Fitting an antibody to a glutaredoxin family protein

How do you hold a surface where greasy side chains, charged groups and exposed backbone lie side by side? The greasy parts need covering, yet any polar group buried along with them needs a partner to replace its water. That was the problem posed by this glutaredoxin family protein from Cetobacterium, or possibly one domain of it. Both the structures and the verdicts on binding came from computation, and none was measured.

The target: MKIILFTLPTCKYCIPAKELLNDRKDIKIINLESHEELAIKYGIRSVPTLIEERCNEFKSYVGLDQIQEFIKKNTYSKPCCKDN

The starting antibody Fv: VH: EVQLQESGPSLVKPSQTLSLTCSVTGDSVTSAEWSWIRKFPGNKLEYMGYINIFGSTGYHPSLKSRISITRDTSKNQYYLQLNSVTTEDTATYYCARILGGYWGQGTSVTVSS VL: DIVLTQSPATLSVTPGDSVSLSCRASQSIDNGLHWYQQKSHESPRLLIKYASKLASGIPSRFSGSGSGTDFTLSINSVETEDFGMYFCQQGYSKIVTFGGGTKLEIK

A model of the two together, with the target as the first chain:
């Protein structure tokens, strides 16, 4: 499972989103300005958006409010698709 | 909370350009994809087009030759221009952030001589 | 261009009745269908997203089902505030399309 925070440089709420996730070393932060292909892949239509990806399926947390809901779940990234 | 408000003329003459403004609060025009939609007499909705987080646009094929959607980050506004209008362009125009279902109140535009 | 066909065009019901509204897509759109309510002189209100997910603040008497090409909006025990227009909308393609609408009116 991968956890990605998508951002843009001009994004007003991306700063507080990064601050909320500052202690999470398992979260990858990607600036979409140089990665439009990733916005297409994950269907990103607003920033900040946090993606929880597991085995080519993903769940989106759109905006600061939904990212706060993700934090309340206390979910951490794991290797993808290891059968248990 | 995201709020949108349309502004612009309520009457436009045929062959002129319709210009509308959407003022956005509670979100940034550079942080989301923003759309224009219109509702014709008879309650038919038509999606006109969008401007995405990169500033790229996409338009309904029937409008492609005469529509333009732009934005101004310093004013937190985005705009619709529709050239060469006819009476068939008479409608209520909405600005919207489709993601999440946020719509303005709508503005009625009549195209008439 | 993805065409959405709604039926019936009009439903006349008494408050307390349960109803279903149909939306059919001209091609598969997976679960990429959303439902809106619009009352006179109001903006559209999102009811159901992704075929079956209730939007924030929407009463649980509203529900959605379907995938692919056939979709249904159900209202269990219609209330007087529910009368108005209902539109389906596909978000599967970059250019959104809307259905022609179903008018829910008091009998």
């Amino acid at each position: 499972m991968k956890i990605i925070l998508f951002t843009l440089p001009t994004c007003k709420y991306c700063i507080p989103a990064k601050e909320l996730l500052n202690d999470r070393k398992d979260i990858k932060i990607i600036n979409l300005e140089s990665h439009e292909e990733l916005a297409i892949k994950y269907g990103i239509r607003s920033v900040p958006t946090l993606i929880e990806e597991r085995c080519n399926e993903f769940k989106s947390y759109v905006g600061l409010d939904q990212i706060q809901e993700f934090i309340k779940k206390n979910t951490y990234s794991k290797p993808c698709c290891k059968d248990n | 909370e995201v709020q949108l408000q349309e502004s612009g003329p309520s009457l436009v003459k045929p062959s002129q350009t319709l210009s509308l403004t959407c003022s956005v609060t509670g979100d940034s025009v550079t942080s989301a994809e923003w759309s224009w939609i219109r509702k014709f007499p008879g309650n038919k909705l038509e999606y006109m087009g969008y401007i995405n987080i990169f500033g790229s646009t996409g338009y309904h094929p029937s409008l492609k030759s005469r529509i333009s959607i732009t934005r101004d980050t310093s004013k937190n506004q985005y705009y619709l221009q529709l050239n060469s209008v006819t009476t068939e362009d008479t409608a209520t125009y909405y600005c919207a952030r489709i993601l999440g279902g946020y719509w303005g109140q709508g503005t009625s535009v009549t195209v008439s001589s | 261009d993805i065409v959405l066909t709604q039926s019936p065009a009009t439903l006349s019901v008494t408050p307390g009745d349960s109803v279903s509204l149909s939306c059919r897509a001209s091609q598969s759109i997976d679960n990429g269908l959303h439902w809106y309510q619009q009352k006179s002189h109001e903006s559209p209100r999102l009811l159901i997203k992704y075929a079956s997910k209730l939007a924030s603040g929407i009463p649980s008497r509203f529900s959605g089902s379907g995938s692919g090409t056939d979709f249904t909006l159900s209202i269990n025990s219609v209330e007087t505030e529910d009368f108005g227009m209902y539109f389906c909308q596909q978000g599967y393609s970059k250019i959104v399309t809307f259905g022609g609408g179903t008018k829910l009116e008091i009998k």

Numbering runs sequentially along each chain. I will call the antibody's residues heavy or light, and all others belong to the target.

At the start, heavy T30 hydrogen-bonded to T10, and heavy A32 rested on S46. Heavy S31 and heavy E33 paired backbone to backbone with V47 and R45, respectively, and heavy E33 also made a salt bridge with R45. Heavy I53 covered L8, heavy F54 lay against L32, E36 and A39, and heavy L99 met V62. This design was our first running best.

Trial 1. We began with G to E at heavy position 26 and I to V at heavy position 53, which were predicted to render the binder less potent than the running best. The glycine had grazed Y13, and the isoleucine had covered L8. Valine is a carbon shorter and may have covered it less well, but the variant found no reliable pose in which to check.

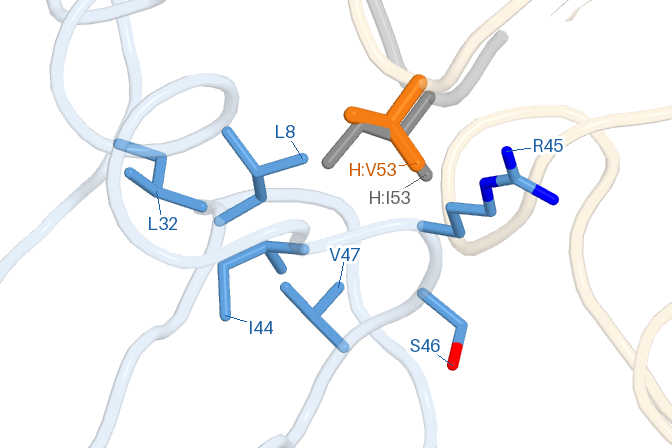
I to V at heavy position 53 near target L8, L32 and V47, with the old side chain gray, the new one orange and target residues blue. Throughout, dashed lines are the polar contacts of just the one model drawn; the text goes by what most predictions agree on, which may be fewer bonds.

Trial 2. Carrying D to L at heavy position 27 and G to N at light position 91, the binder was severely impaired in predicted binding. The old residues had only brushed Y13 and R45, respectively, and the variant had no convincing placement. Such faint contacts did not explain so large a loss.

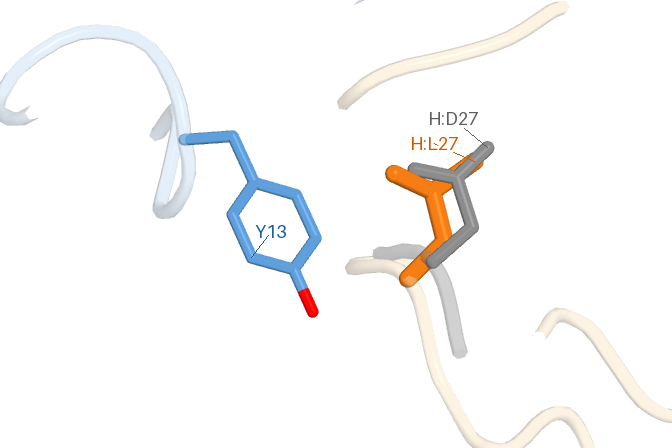
D to L at heavy position 27, beside target Y13.

Trial 3. L to Q at heavy position 99, with K to Q at light position 94, appeared to improve modelled binding. Heavy Q99 kept the contact with V62 and added a hydrogen bond to S46, something leucine's side chain cannot do. Light position 94 still skimmed R45, now without a like charge, and the backbone of light S93 gained a hydrogen bond to that arginine. Either mutation could have helped, and both entered the running best.

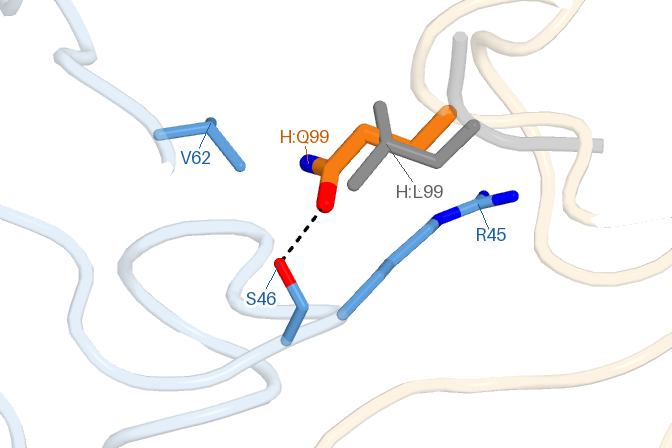
L to Q at heavy position 99, with target R45, S46 and V62.

Trial 4. D to V at heavy position 27 and S to W at light position 93, placed in the running best, shifted predicted binding very unfavorably. No dependable pose emerged. Light S93 had bonded to R45 through its backbone, which a bulky indole might have displaced, although losing the heavy-chain aspartate near Y13 could also have mattered.

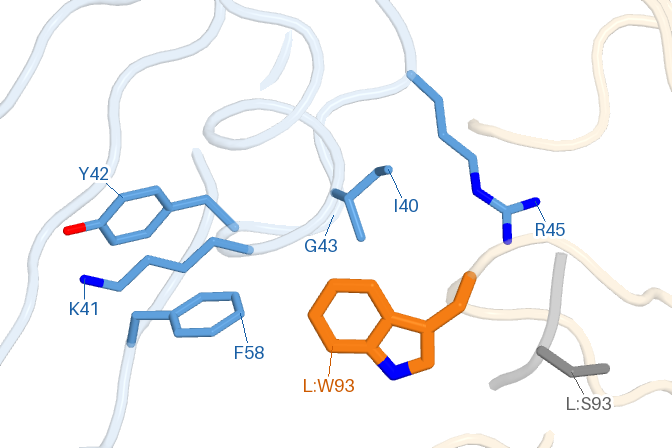
S to W at light position 93, overlaid on the earlier pose near target I40, Y42 and R45.

Trial 5. A to G at heavy position 32 and F to N at heavy position 54 left the binder about equally potent in the prediction. The pose, however, changed. Heavy G32 left S46 and just reached I40, while heavy N54 abandoned L32, E36 and A39 for glancing contact with N56, E57 and F58. This tie therefore did not show that the old side chains were dispensable in the original pose. The running best stayed.

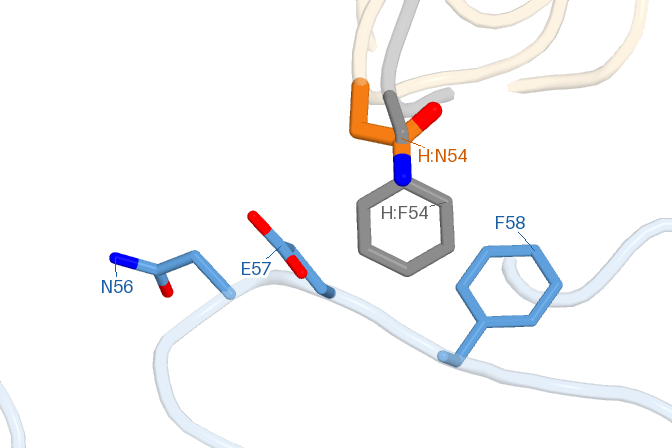
F to N at heavy position 54, with the old binder overlaid on the new pose near target N56, E57 and F58.

Trial 6. With F to H at heavy position 54 and R to K at heavy position 97, computed binding was essentially unchanged. Again the antibody sat differently. Heavy H54 hydrogen-bonded to E53 and lay against N56, E57 and F58, while heavy K97 met I40, where the arginine had made no lasting contact. The phenylalanine, I inferred, helped specify the original pose. Neither mutation was kept.

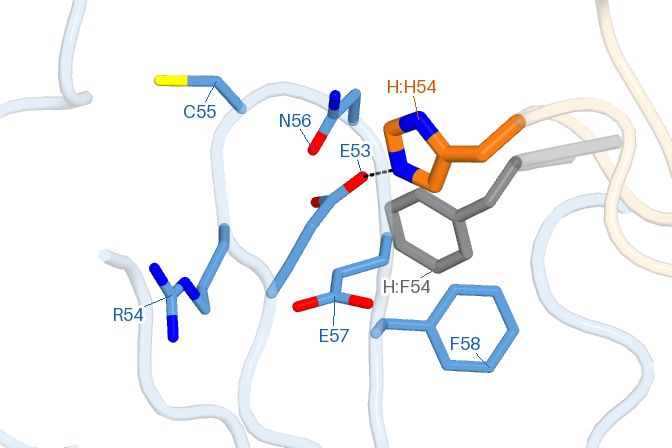
F to H at heavy position 54, with the old binder overlaid on the new pose near target E53, N56, E57 and F58.

Trial 7. K to T at light position 53 and G to D at light position 91 were predicted to improve binding. The lysine had sat close to the target's K59, and threonine, which made no regular contact, removed that likely repulsion. Light D91 kept the backbone hydrogen bond to R45 that glycine had by then, and put a negative charge nearby. Both made electrostatic sense, though neither was tested alone. This became the running best.

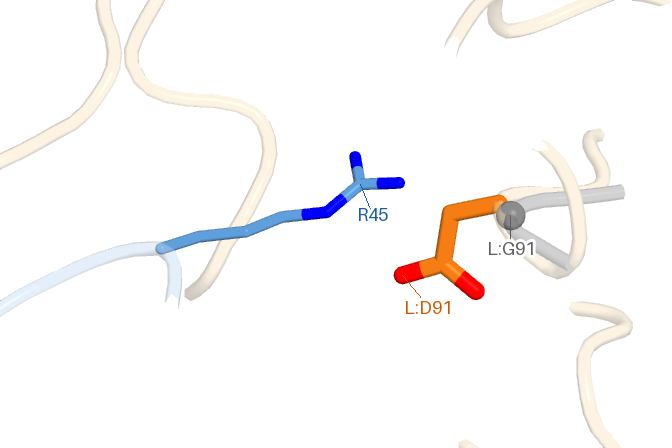
G to D at light position 91, beside target R45.

Trial 8. G to D at heavy position 101 and Q to E at light position 94 shifted modelled binding unfavorably. Neither acid found a steady partner, and light position 94 lost its faint touch on I40 and R45. Heavy G26, T30 and I98 gained contacts, but the hydrogen bonds from heavy Q99 to S46 and light D91 to R45 disappeared. Simply adding negative charge was apparently not enough.

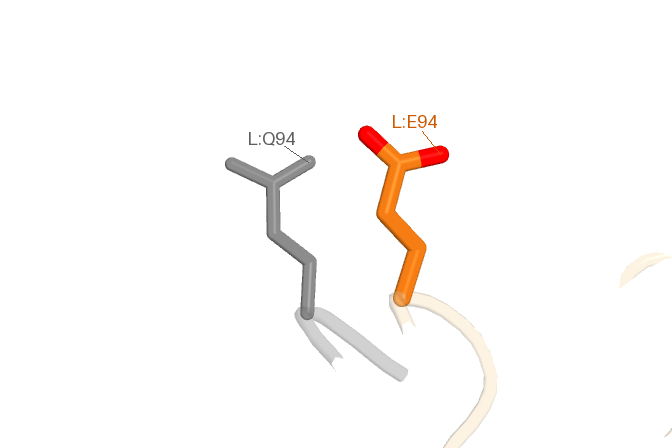
Q to E at light position 94, with the old binder overlaid on the new pose and no target residue close enough to draw.

Trial 9. E to W at heavy position 33 and Q to Y at heavy position 99 made the binder far less potent by prediction. No credible pose remained. Tryptophan could not replace the glutamate's salt bridge to R45, and tyrosine may have been too large for the glutamine's place by S46 and V62.

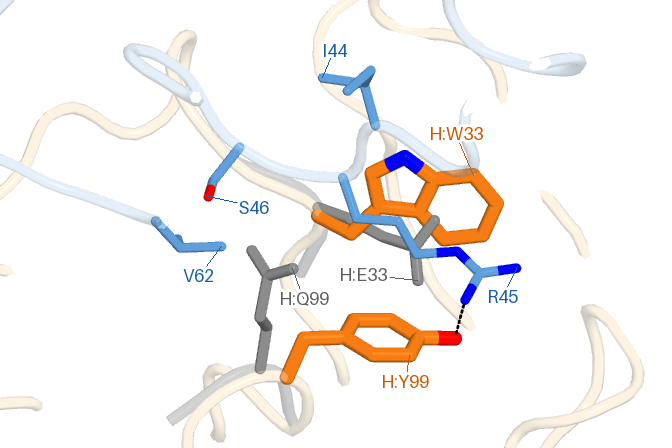
E to W at heavy position 33 and Q to Y at heavy position 99, with target R45, S46 and V62.

Trial 10. Carrying F to R at heavy position 54 and Q to Y at heavy position 99, the binder was greatly impaired in computed binding. It could not be placed with confidence. Arginine might have paired with E36, but it is a poor substitute for a nonpolar ring against L32 and A39. The tyrosine, shared with the previous trial, was equally suspect.

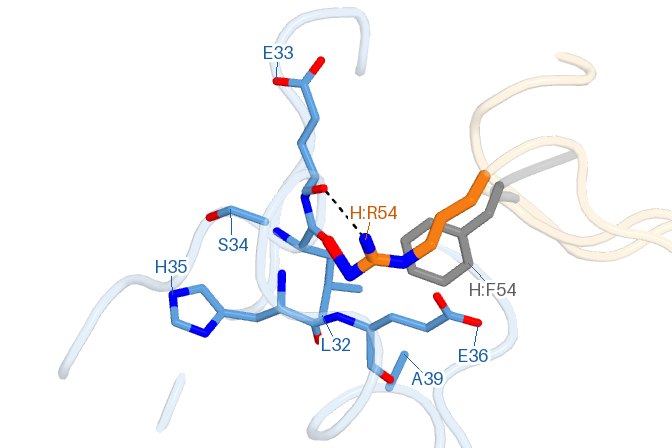
F to R at heavy position 54, near target L32, E36 and A39.

Trial 11. A to G at heavy position 32 and E to D at heavy position 33 appeared to impair predicted binding sharply. The pose became uncertain. Aspartate kept the charge but shortened the reach toward R45, while glycine removed the methyl group on S46. Glycine's flexibility may also have loosened a stretch that paired with the target's backbone.

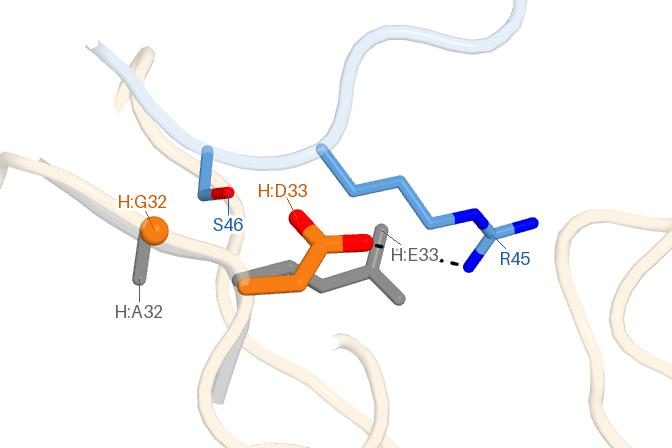
A to G at heavy position 32 and E to D at heavy position 33, beside target R45 and S46.

Trial 12. A to I at heavy position 32 and I to V at heavy position 53 moved modelled binding far in the unfavorable direction. No trustworthy pose appeared. Branched isoleucine may have crowded S46 where alanine had fitted, and valine offered L8 less surface, as in the first trial.

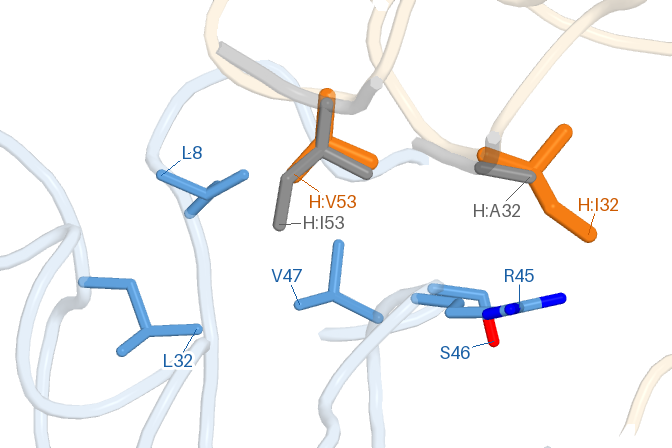
A to I at heavy position 32 and I to V at heavy position 53, with target L8, S46 and V47.

Trial 13. E to W at heavy position 33 and F to M at heavy position 54 were expected to leave the binder much less potent. The model settled on no clear pose. Methionine stayed nonpolar but lacked the flat ring that had covered L32, E36 and A39. With the R45 salt bridge also removed, I could not judge it separately.

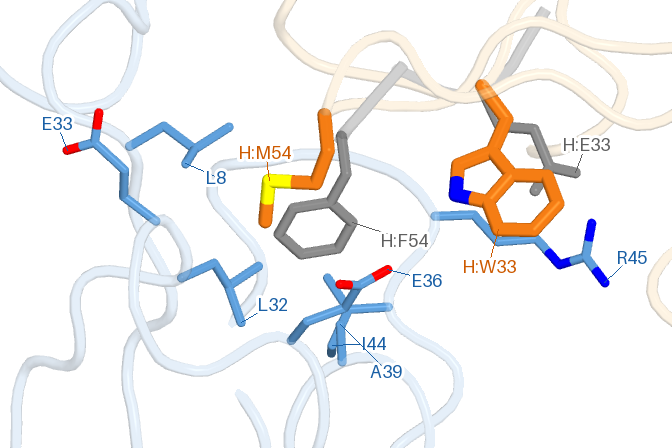
E to W at heavy position 33 and F to M at heavy position 54, with target L32, E36, A39 and R45.

Trial 14. With N to H at heavy position 52 and Q to E at heavy position 99, predicted binding was badly impaired. Yet heavy H52 hydrogen-bonded to the backbone of I44, where asparagine had merely brushed E36. Heavy E99 kept V62, touched R45 and bonded to both the side chain and backbone of S46. These contacts did not explain the loss, though burying a charge may have been costly.

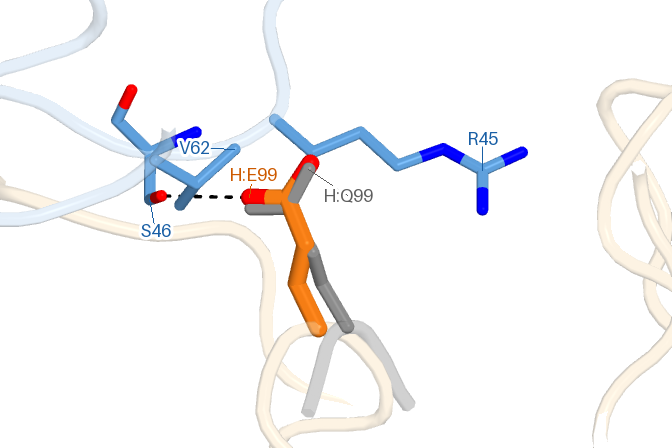
Q to E at heavy position 99, with target R45, S46 and V62.

Trial 15. W to Q at heavy position 34 and I to V at light position 29 appeared to improve computed binding. Neither position steadily touched the target, before or after, so the effect was presumably indirect, perhaps through loop positioning. The backbone of heavy E1 now hydrogen-bonded to Y13, heavy V2 leaned on that ring, and heavy D27 bonded to the backbone of K12. Heavy Q99 let go of V62. Both mutations joined the running best.

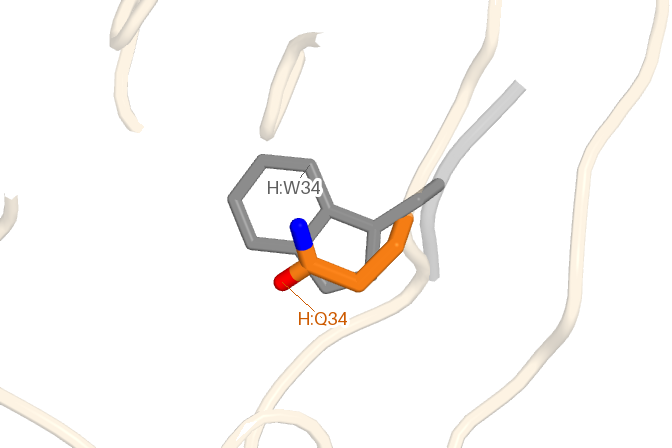
W to Q at heavy position 34, with no target residue near enough to draw.

Trial 16. S to Y at heavy position 31 and Q to E at heavy position 99 shifted predicted binding unfavorably. Heavy Y31 kept the pairing with V47, lay against C11, K12 and Y13, and bonded to the backbone of T10 and K12. Heavy position 99 traded R45 for V62, and heavy N52 and S56 gained bonds to E36. But the contacts gained in the previous trial vanished, perhaps displaced by the larger ring.

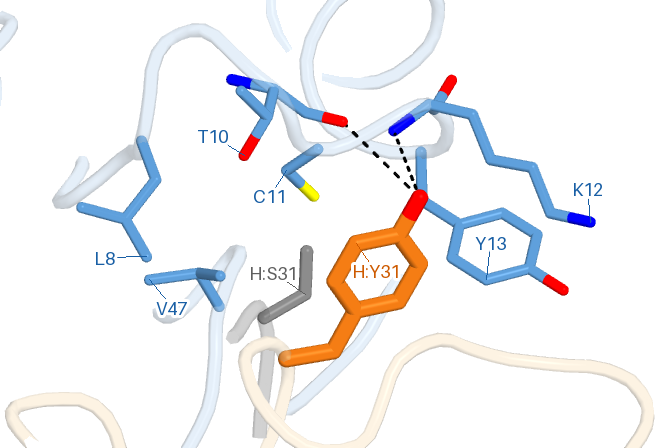
S to Y at heavy position 31, among target T10, C11, K12, Y13 and V47.

Trial 17. D to M at heavy position 27 and S to I at heavy position 31 were predicted to render the binder less potent. Methionine still touched Y13 but lost aspartate's bond to the K12 backbone. Isoleucine kept the V47 pairing and added contact with C11 and V47. Despite gains elsewhere, heavy E1 and V2 again left Y13, suggesting that bulk at heavy position 31 competed with that arrangement.

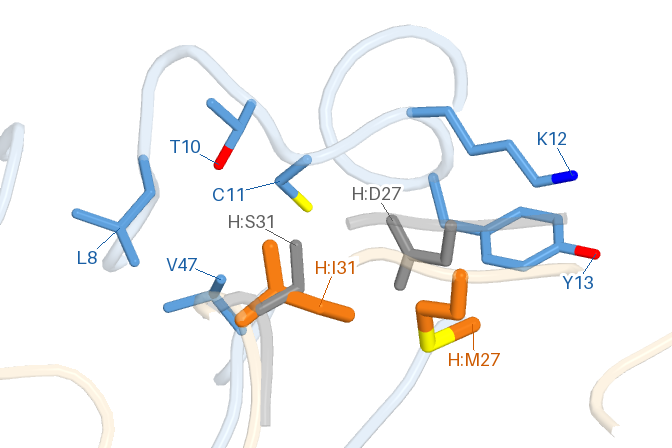
D to M at heavy position 27 and S to I at heavy position 31, with target C11, K12, Y13 and V47.

Trial 18. Carrying F to N at heavy position 54 and T to K at light position 53, the binder was strongly impaired in modelled binding. The pair removed the ring from L32, E36 and A39 and restored the lysine that had sat near K59. Asparagine had earlier accompanied a different pose, but this time no secure one emerged.

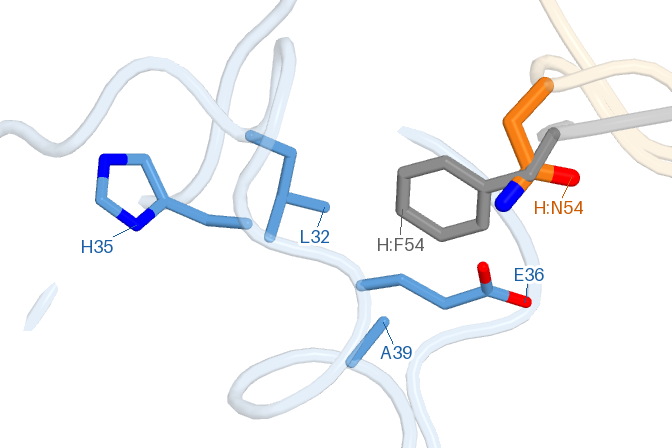
F to N at heavy position 54, overlaid on the earlier pose near target L32, H35, E36 and A39.

The best design overall came from trial 15, with a confidently modelled interface and far better predicted binding than the start. It carried heavy Q34 and Q99, and light V29, T53, D91 and Q94.

Its sequence: VH: EVQLQESGPSLVKPSQTLSLTCSVTGDSVTSAEQSWIRKFPGNKLEYMGYINIFGSTGYHPSLKSRISITRDTSKNQYYLQLNSVTTEDTATYYCARIQGGYWGQGTSVTVSS VL: DIVLTQSPATLSVTPGDSVSLSCRASQSVDNGLHWYQQKSHESPRLLIKYASTLASGIPSRFSGSGSGTDFTLSINSVETEDFGMYFCQQDYSQIVTFGGGTKLEIK

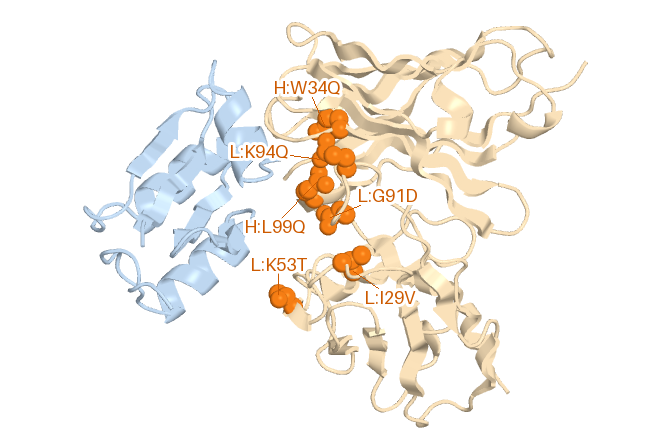
The final complex, with the target pale blue, the binder pale orange and the side chains that differ from the start as orange spheres.

So what did this target want? The predictions favored a binder built around R45, with a full-length glutamate at heavy position 33 for the salt bridge and backbone hydrogen bonds from light positions 91, 93 and 94. They favored small residues at heavy positions 31 and 32, serine pairing with V47 and alanine resting on S46, and neutral glutamine at heavy position 99. The nonpolar patch suited isoleucine at heavy position 53 over L8 and phenylalanine at heavy position 54 over L32, E36 and A39. Aspartate at heavy position 27 and the heavy chain's first two residues held K12 and Y13, while light K49 paired with D65 and light Y50 covered Q66.

The predictions disfavored nonpolar replacements at heavy position 27, bulk at heavy positions 31 to 33, tyrosine or glutamate at heavy position 99, and lysine near K59. Because the mutations came in pairs, each of these preferences remained an inference.